The target is a bacterial transcriptional regulator of the AlpA family, possibly just one domain of it, and the binder is a nanobody.

Target sequence: MYLEENKTKEDYKRDLSNTKVLRMKELPDVVGAKSSTIYTWIREGKFPAPKKMQRISIWDKDVVENWVAEKLAS

Starting nanobody: QVQLQESGGGSVQAGGSLTLSCAASGYTSSIYAMGWFRQAPGKENEGVAAISTLLDVPTYADSVKGRFTISRDNAKDTVYLRMNSLKPEDTAIYYCASLLSLEGLSPRFDYWGQGTQVTVSS

Co-folded model of the target and the binder:
């Protein structure tokens, strides 16, 4: 768990299930791709663009989950 | 290193139900998603259902929506396919598969089980 060194995998899953927004540090695990790849997808219009909140990029978790579902279906 | 073992296949009359199980072992922490595929005689392998392992996001083929449910045991590396309202067209060998990443935007699953036969008679 590169993002949370002291958390178990189950603690991390529980934290994600309780949140409604994601940051880039969570996206690689949720999306199944490296951050550099996700940034490339954003530039190419293949992944949802972030919203800005006080200079922090965030994504709605439901938007990301729907994106994942569509890719797994293809 | 990921091994997948399917179970739960068998014969059932049309309208019946079956539940398939797939247990993963080995280096299971690397699995991003697990899914079910099927191959009927003389046909190409087709995707049936898939689920991501971190957030349990499910997806289904159109032909099985509303009849099949994919789920995962949070404490185990096991996925299930509950199949209701079975039709003769669902007759196939069902394969469990695991996916390590979406890097290519093509869900080419990396590890596969040996398959379990499902036969639906009219």

The site takes in the target's helical residues around Lys13 and Leu16, the stretch from Asp29 to Trp41 with its Gly32–Lys34 loop, and the C-terminal helix from Lys61 to Ala73. Numbering is sequential along each chain, not an antibody scheme. All structures and binding effects here are computed, not measured, and may be mistaken. Each mutant builds on the running best, initially the starting nanobody, and replacements are always in the binder.

## Mutant 1

Ser29→Asn, Glu103→Gln and Pro107→Val come together. Ser29 and Pro107 only graze the target, while Glu103 hydrogen-bonds to target Thr37 and the Lys34 backbone. Owing to these replacements, the complex is predicted to weaken. Val107 rests on target Lys71 and Asn29 has no steady partner. Gln103 loses both bonds, perhaps because a neutral amide accepts them less well than a carboxylate.

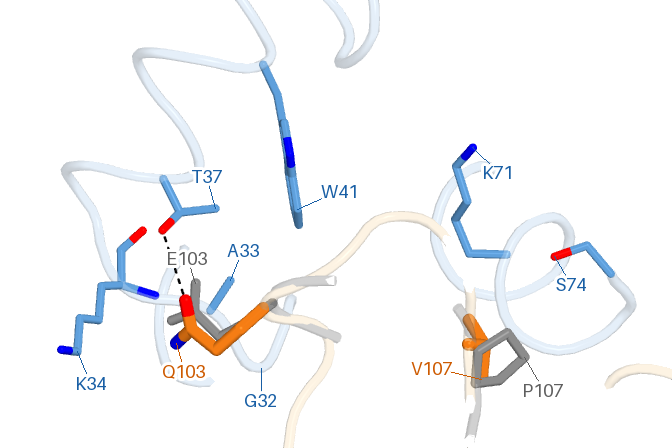
Glu103→Gln and Pro107→Val near target Lys34, Thr37 and Lys71, with old side chains gray, new ones orange and target residues blue. The close-ups each come from a single predicted structure, whose polar contacts are dashed; the text goes by what most predictions agree on, which may be fewer bonds.

## Mutant 2

Ala33→Ser and Leu102→Ala alter residues lying against target Leu72 and Lys71, respectively; Leu102 also bonds backbone to backbone with target Gly32. The pair likely makes the binder much looser than the running best. No reliable complex emerges, possibly because both replacements remove nonpolar contact.

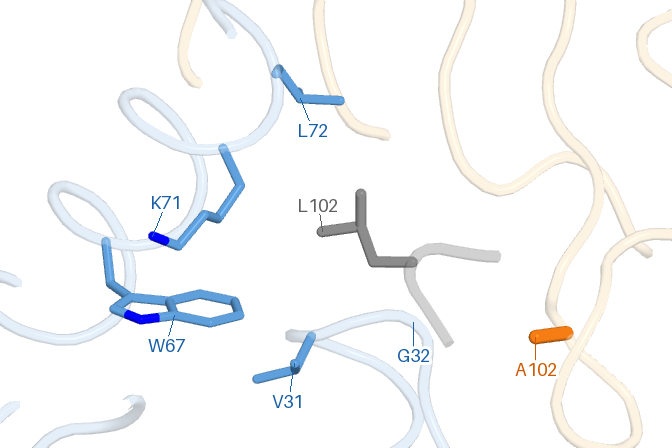
Leu102→Ala, overlaid on the earlier pose, near target Gly32, Trp67 and Lys71.

## Mutant 3

Tyr32→Ser comes with Pro58→Leu. Tyr32 covers target Val30, Val31 and Gly32 and hydrogen-bonds to both valines' backbone, while Pro58 grazes target Ala69. Should these be adopted, the target is expected to be held far more weakly. Leu58 adds little and Ser32 only brushes target Gly32, so the missing ring is the likelier cause.

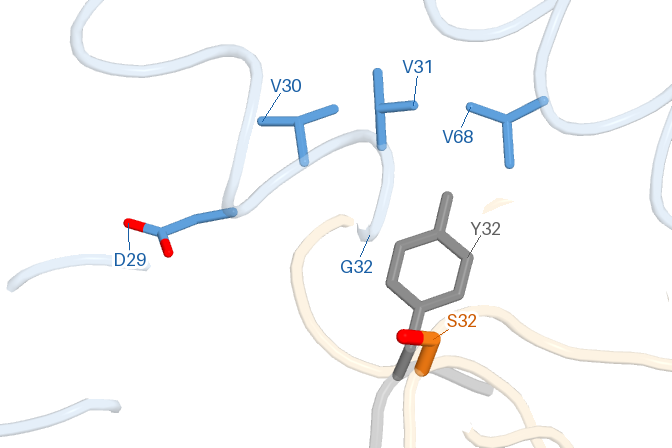
Tyr32→Ser beside target Val30, Val31 and Gly32.

## Mutant 4

The replacements are Ile51→Met, Thr59→Trp and Leu105→Met. Ile51 skims target Leu72, Thr59 touches target Leu72 and Ala73 and bonds to the Ala69 backbone, and Leu105 meets target Trp41, Lys46, Trp67 and Lys71. Together they hurt predicted binding. Both methionines keep their predecessors' contacts, but Trp59 retains only Ala73, suggesting a poor fit against the helix.

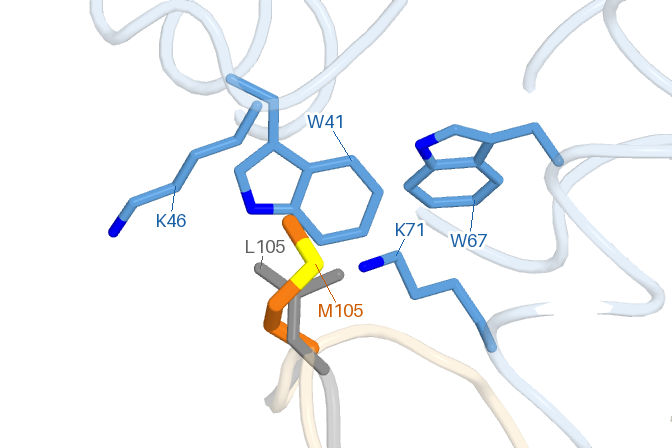
Leu105→Met among target Trp41, Lys46, Trp67 and Lys71.

## Mutant 5

Ile51→Phe and Thr59→Tyr revisit two positions facing target Leu72, where Thr59 also reaches Ala69 and Ala73. With this pair, the modelled complex weakens. Phe51 stays peripheral and Tyr59, like tryptophan, keeps only target Ala73. A compact residue probably suits position 59, though neither ring is tested alone.

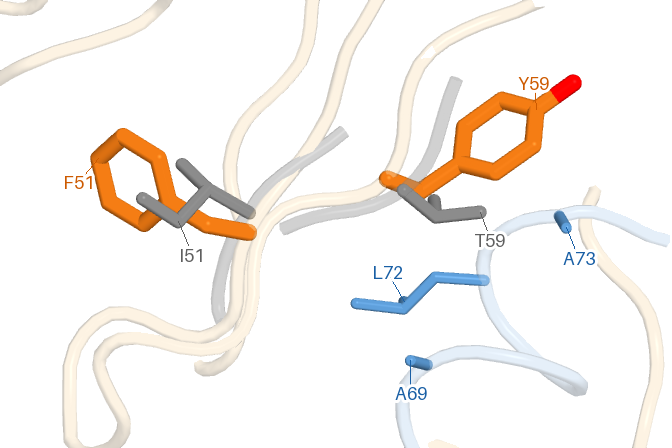
Thr59→Tyr and Ile51→Phe near target Ala69, Leu72 and Ala73.

## Mutant 6

Val57→Ile accompanies Leu105→Gly. Val57 sits on target Glu65 and Ala69, and Leu105 on the patch around target Trp41 and Trp67. The pair likely makes a tighter binder, and it becomes the running best. Ile57 also reaches target Val68, and binder Pro107 settles onto target Leu72, while Gly105 gives up most of leucine's contacts. Better helix coverage may explain the gain, but the credit cannot be divided.

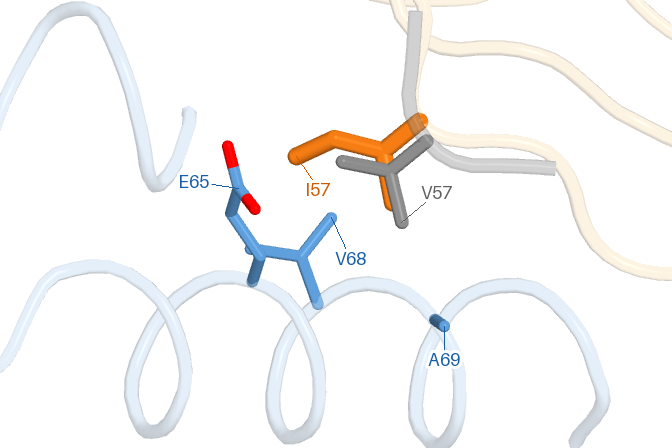
Val57→Ile against target Glu65, Val68 and Ala69.

## Mutant 7

Tyr32→Trp and Leu54→Trp enlarge the ring over target Val30–Gly32 and the leucine touching target Lys13, Leu16, Asp29 and Val30. With both adopted, the predicted hold on the target is far weaker. Trp32 gains target Val68 and Leu72 and shifts its bonds to Asp29 and Val30. Trp54 moves toward target Lys9 and Tyr12, and both it and binder Leu55 lose target Leu16. The bulk may disturb the fit despite the added contacts.

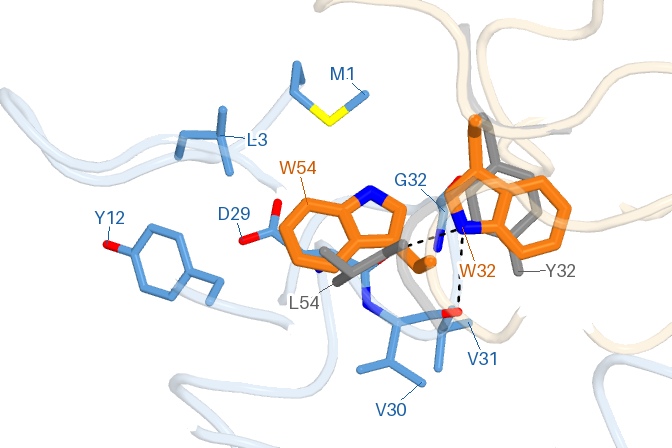
Tyr32→Trp and Leu54→Trp near target Tyr12, Asp29, Val30 and Val31.

## Mutant 8

This mutant combines Leu54→Ile, Leu55→Tyr and Leu102→Phe. The first two leucines share target Leu16 and Val30, and the third bonds to target Gly32 through its backbone. The combination badly hurts predicted binding. The binder cannot be placed with confidence, so a shape mismatch is only a guess.

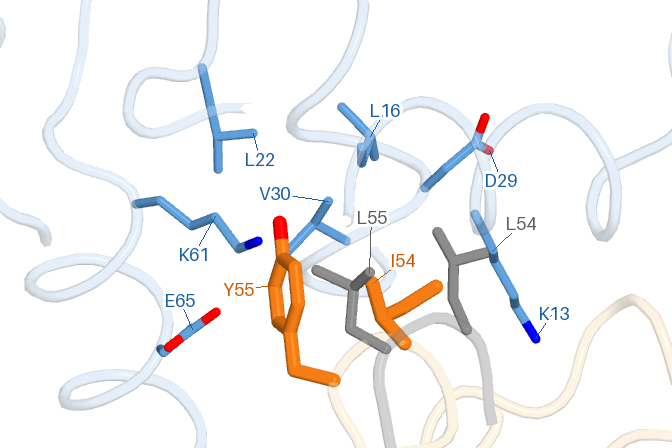
Leu55→Tyr and Leu54→Ile near target Lys13, Leu16 and Val30.

## Mutant 9

Tyr32→Thr and Gly105→Ser change the ring on target Val30–Gly32 and a glycine skimming target Trp41 and Lys71. Owing to this pair, the complex is expected to weaken greatly. Its geometry is uncertain, but as with serine, a small residue at 32 plausibly leaves the valines uncovered.

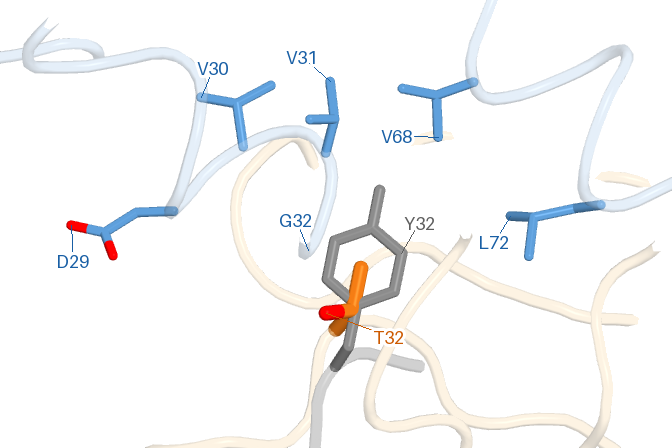
Tyr32→Thr beside target Val30, Val31 and Gly32.

## Mutant 10

Ile57→Phe joins Gly105→Gln. Ile57 spans target Glu65, Val68 and Ala69, whereas Gly105 makes only glancing contact. The result is likely a much looser binder, with no dependable docking. Phenylalanine may be too large against the helix, though glutamine could also contribute.

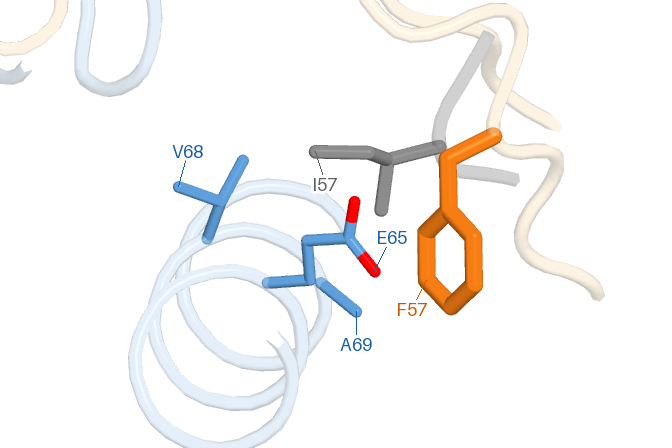
Ile57→Phe beside target Glu65, Val68 and Ala69.

## Mutant 11

Gly105→Phe and Ser106→Lys replace the glycine near target Trp41 and Lys71 and a serine with no steady partner. Should they be adopted, the target is predicted to be held about equally tightly, so the running best stays. Phe105 covers target Trp41, Lys46, Trp67 and Lys71, with a backbone bond to the last, and Lys106 grazes Lys71. Binder Pro107 loses target Leu72, which may cancel the gain.

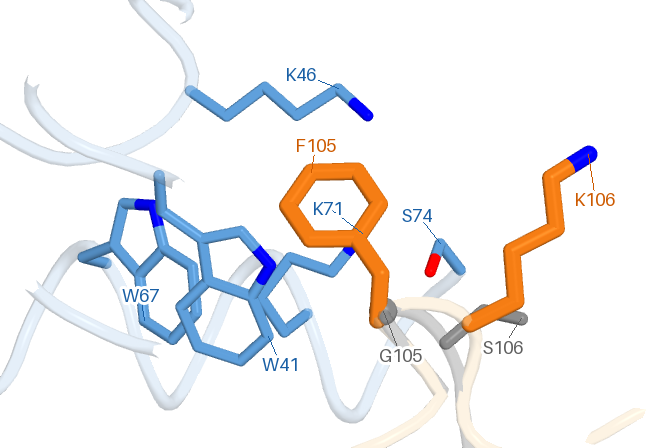
Gly105→Phe and Ser106→Lys near target Trp41, Trp67 and Lys71.

## Mutant 12

Tyr32→Phe removes just the hydroxyl from the residue bonded to the backbone of target Val30 and Val31. It neither helps nor hurts predicted binding and is not carried forward. Phe32 loses the bonds but still covers target Val30–Gly32 and adds Val68, suggesting that the ring matters more than the hydroxyl.

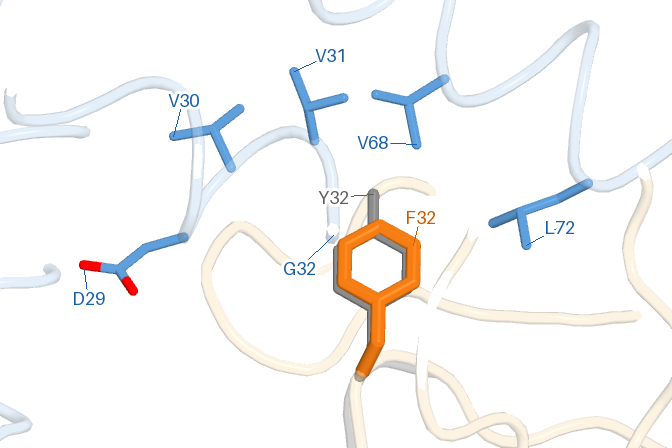
Tyr32→Phe beside target Val30, Val31, Gly32 and Val68.

## Mutant 13

Leu102→Gln alters the residue whose backbone pairs with target Gly32. Owing to this replacement, the computed complex weakens. Gln102 keeps that bond, adds one to the target's Val31 backbone and touches Trp67, while binder Thr59 loses target Ala69. Partly burying a polar amide may cost more than the new bond repays.

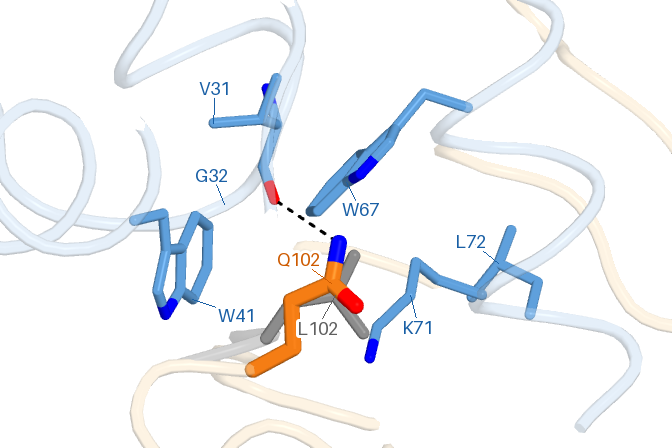
Leu102→Gln near target Val31, Gly32 and Trp67.

## Mutant 14

Thr53→Ala comes with Pro107→Tyr. Thr53 brushes target Lys13, and Pro107 lies against target Lys71, Leu72 and Ser74. These likely make the binder far looser, and no trustworthy arrangement is found. Tyrosine might crowd the helix end or relax a loop that proline stiffens, but its effect is not isolated.

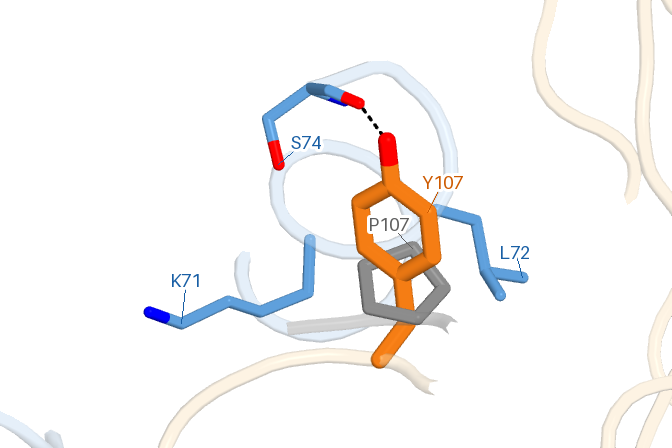
Pro107→Tyr near target Lys71, Leu72 and Ser74.

## Mutant 15

Tyr32→Arg and Thr59→Asn change the ring on the target's valines and the threonine on target Ala69, Leu72 and Ala73. If they are adopted, the expected grip is much weaker. The binding mode is unresolved, but both put more polar groups against largely nonpolar surface.

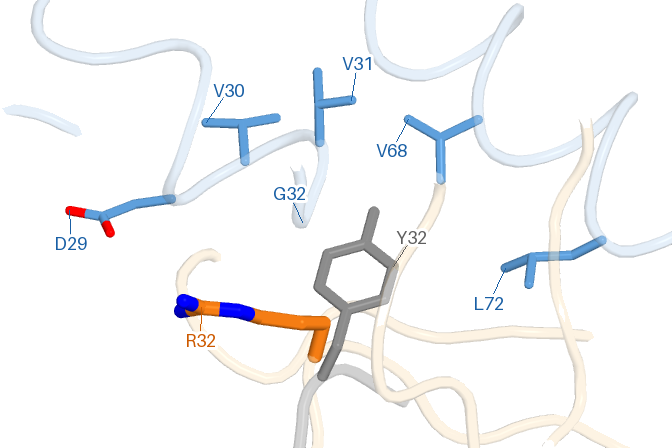
Tyr32→Arg near target Val30, Val31 and Val68.

## Mutant 16

Leu55→Tyr is paired with Ser101→Gln. Leu55 rests on target Leu16 and Val30, and Ser101 skims target Gly32. The pair greatly hurts predicted binding and leaves no credible placement. Both Tyr55 mutants behave this way, hinting at limited room, though each carries other replacements.

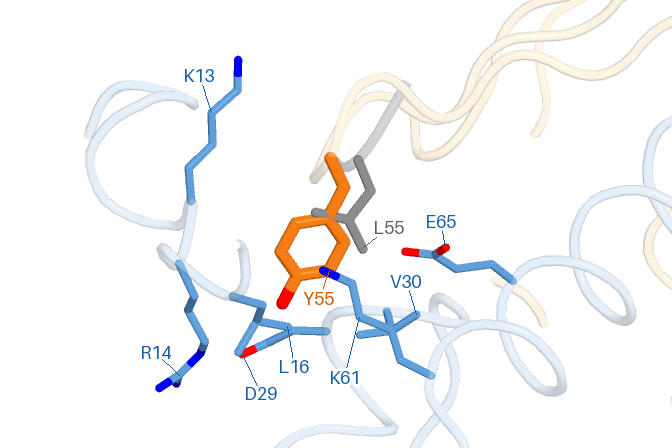
Leu55→Tyr near target Leu16, Val30 and Lys61.

## Mutant 17

Ser52→Thr adds a methyl group to a residue just reaching target Leu72. Owing to it, the complex is predicted to strengthen, and this becomes the running best. Thr52 lightly touches target Val68 as well, while binder Ala33 loses target Leu72 and binder Leu54 loses target Lys13. The contacts hardly explain the gain; the branched side chain may steady CDR2.

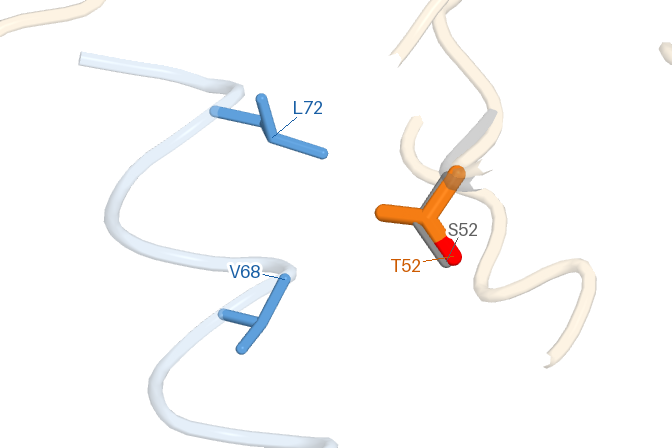
Ser52→Thr near target Val68 and Leu72.

## Mutant 18

Pro58→Thr, Ser106→Thr and Phe109→Trp come together. Pro58 grazes target Ala69, and the other two have no steady partner. The trio likely makes a tighter binder, and all three are carried forward. Both threonines stay peripheral, and binder Thr59 loses its bond to target Ala69. Trp109 now reaches target Leu72, a plausible but unisolated source of the gain.

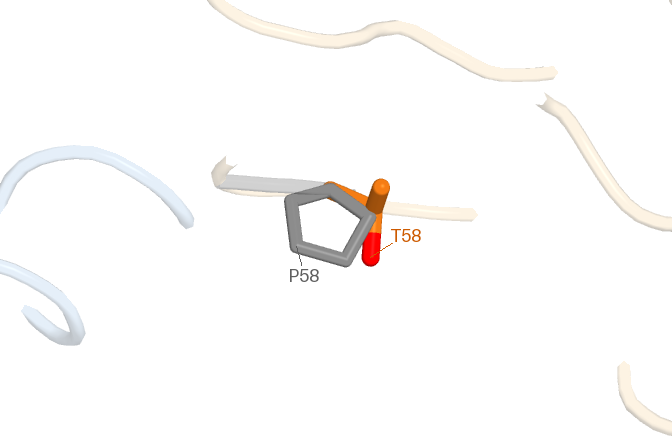
Pro58→Thr, with no target residue close enough to be drawn.

## Mutant 19

The replacements are Leu54→Asp, Glu103→Tyr and Thr106→Gly. Leu54 touches target Tyr12, Lys13, Leu16 and Asp29, Glu103 bonds to target Lys34 and Thr37, and Thr106 brushes target Ser74. Should these be adopted, the target is predicted to be held far more weakly. No convincing complex results. Asp54 may be repelled by target Asp29, and Tyr103 lacks the carboxylate that gripped the loop.

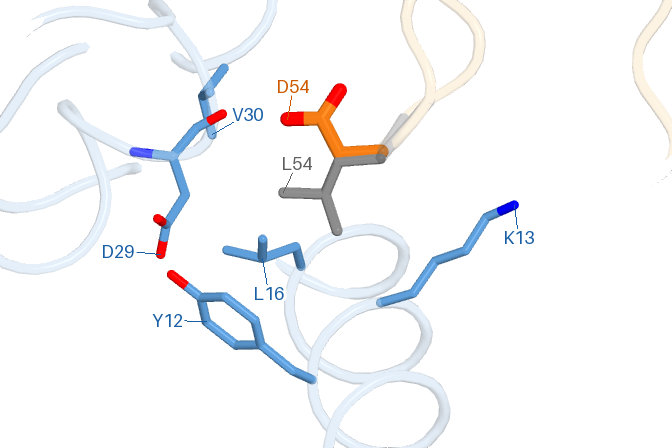
Leu54→Asp, overlaid on the earlier pose, near target Lys13, Leu16 and Asp29.

## What the target wants

The overall best is mutant 18, carrying Ser52→Thr, Val57→Ile, Pro58→Thr, Leu105→Gly, Ser106→Thr and Phe109→Trp. Its predicted binding is far better than the start's, and its interface is modelled with confidence.

Final nanobody: QVQLQESGGGSVQAGGSLTLSCAASGYTSSIYAMGWFRQAPGKENEGVAAITTLLDITTYADSVKGRFTISRDNAKDTVYLRMNSLKPEDTAIYYCASLLSLEGGTPRWDYWGQGTQVTVSS

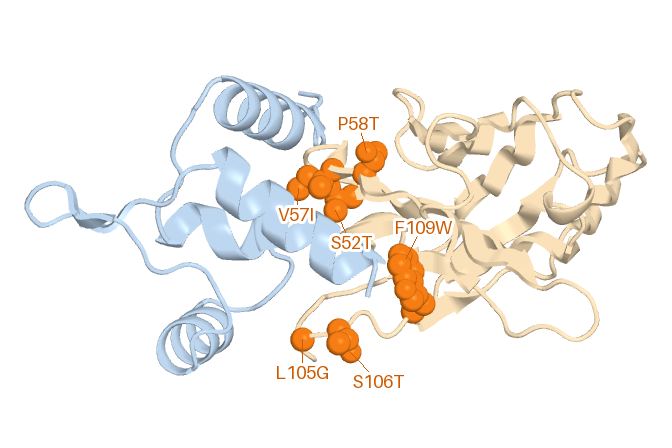
The final complex, with the target pale blue, the binder pale orange and side chains that differ from the start as orange spheres.

The predictions favor nonpolar coverage of the target's C-terminal helix, with binder Ile57 on Val68 and Ala69, and binder Thr59, Pro107 and Trp109 around Leu72. Threonine beats serine at binder position 52. Position 32 seems to need tyrosine or phenylalanine over the target's valines, and leucines suit 54 and 55 beside target Leu16. At the target's loop, the models favor binder Leu102, with its backbone bond to Gly32, and Glu103, bonded to Lys34 and Thr37. Binder Asp56 also forms a salt bridge with target Lys13, though it is never varied.

The predictions disfavor glutamine at binder position 102 and, on the evidence of combined replacements only, small or charged residues at 32 and large rings at 54, 55, 57, 59 and 107. Filling the patch around target Trp41 appears optional, since mutants with glycine or phenylalanine at 105 fare about the same.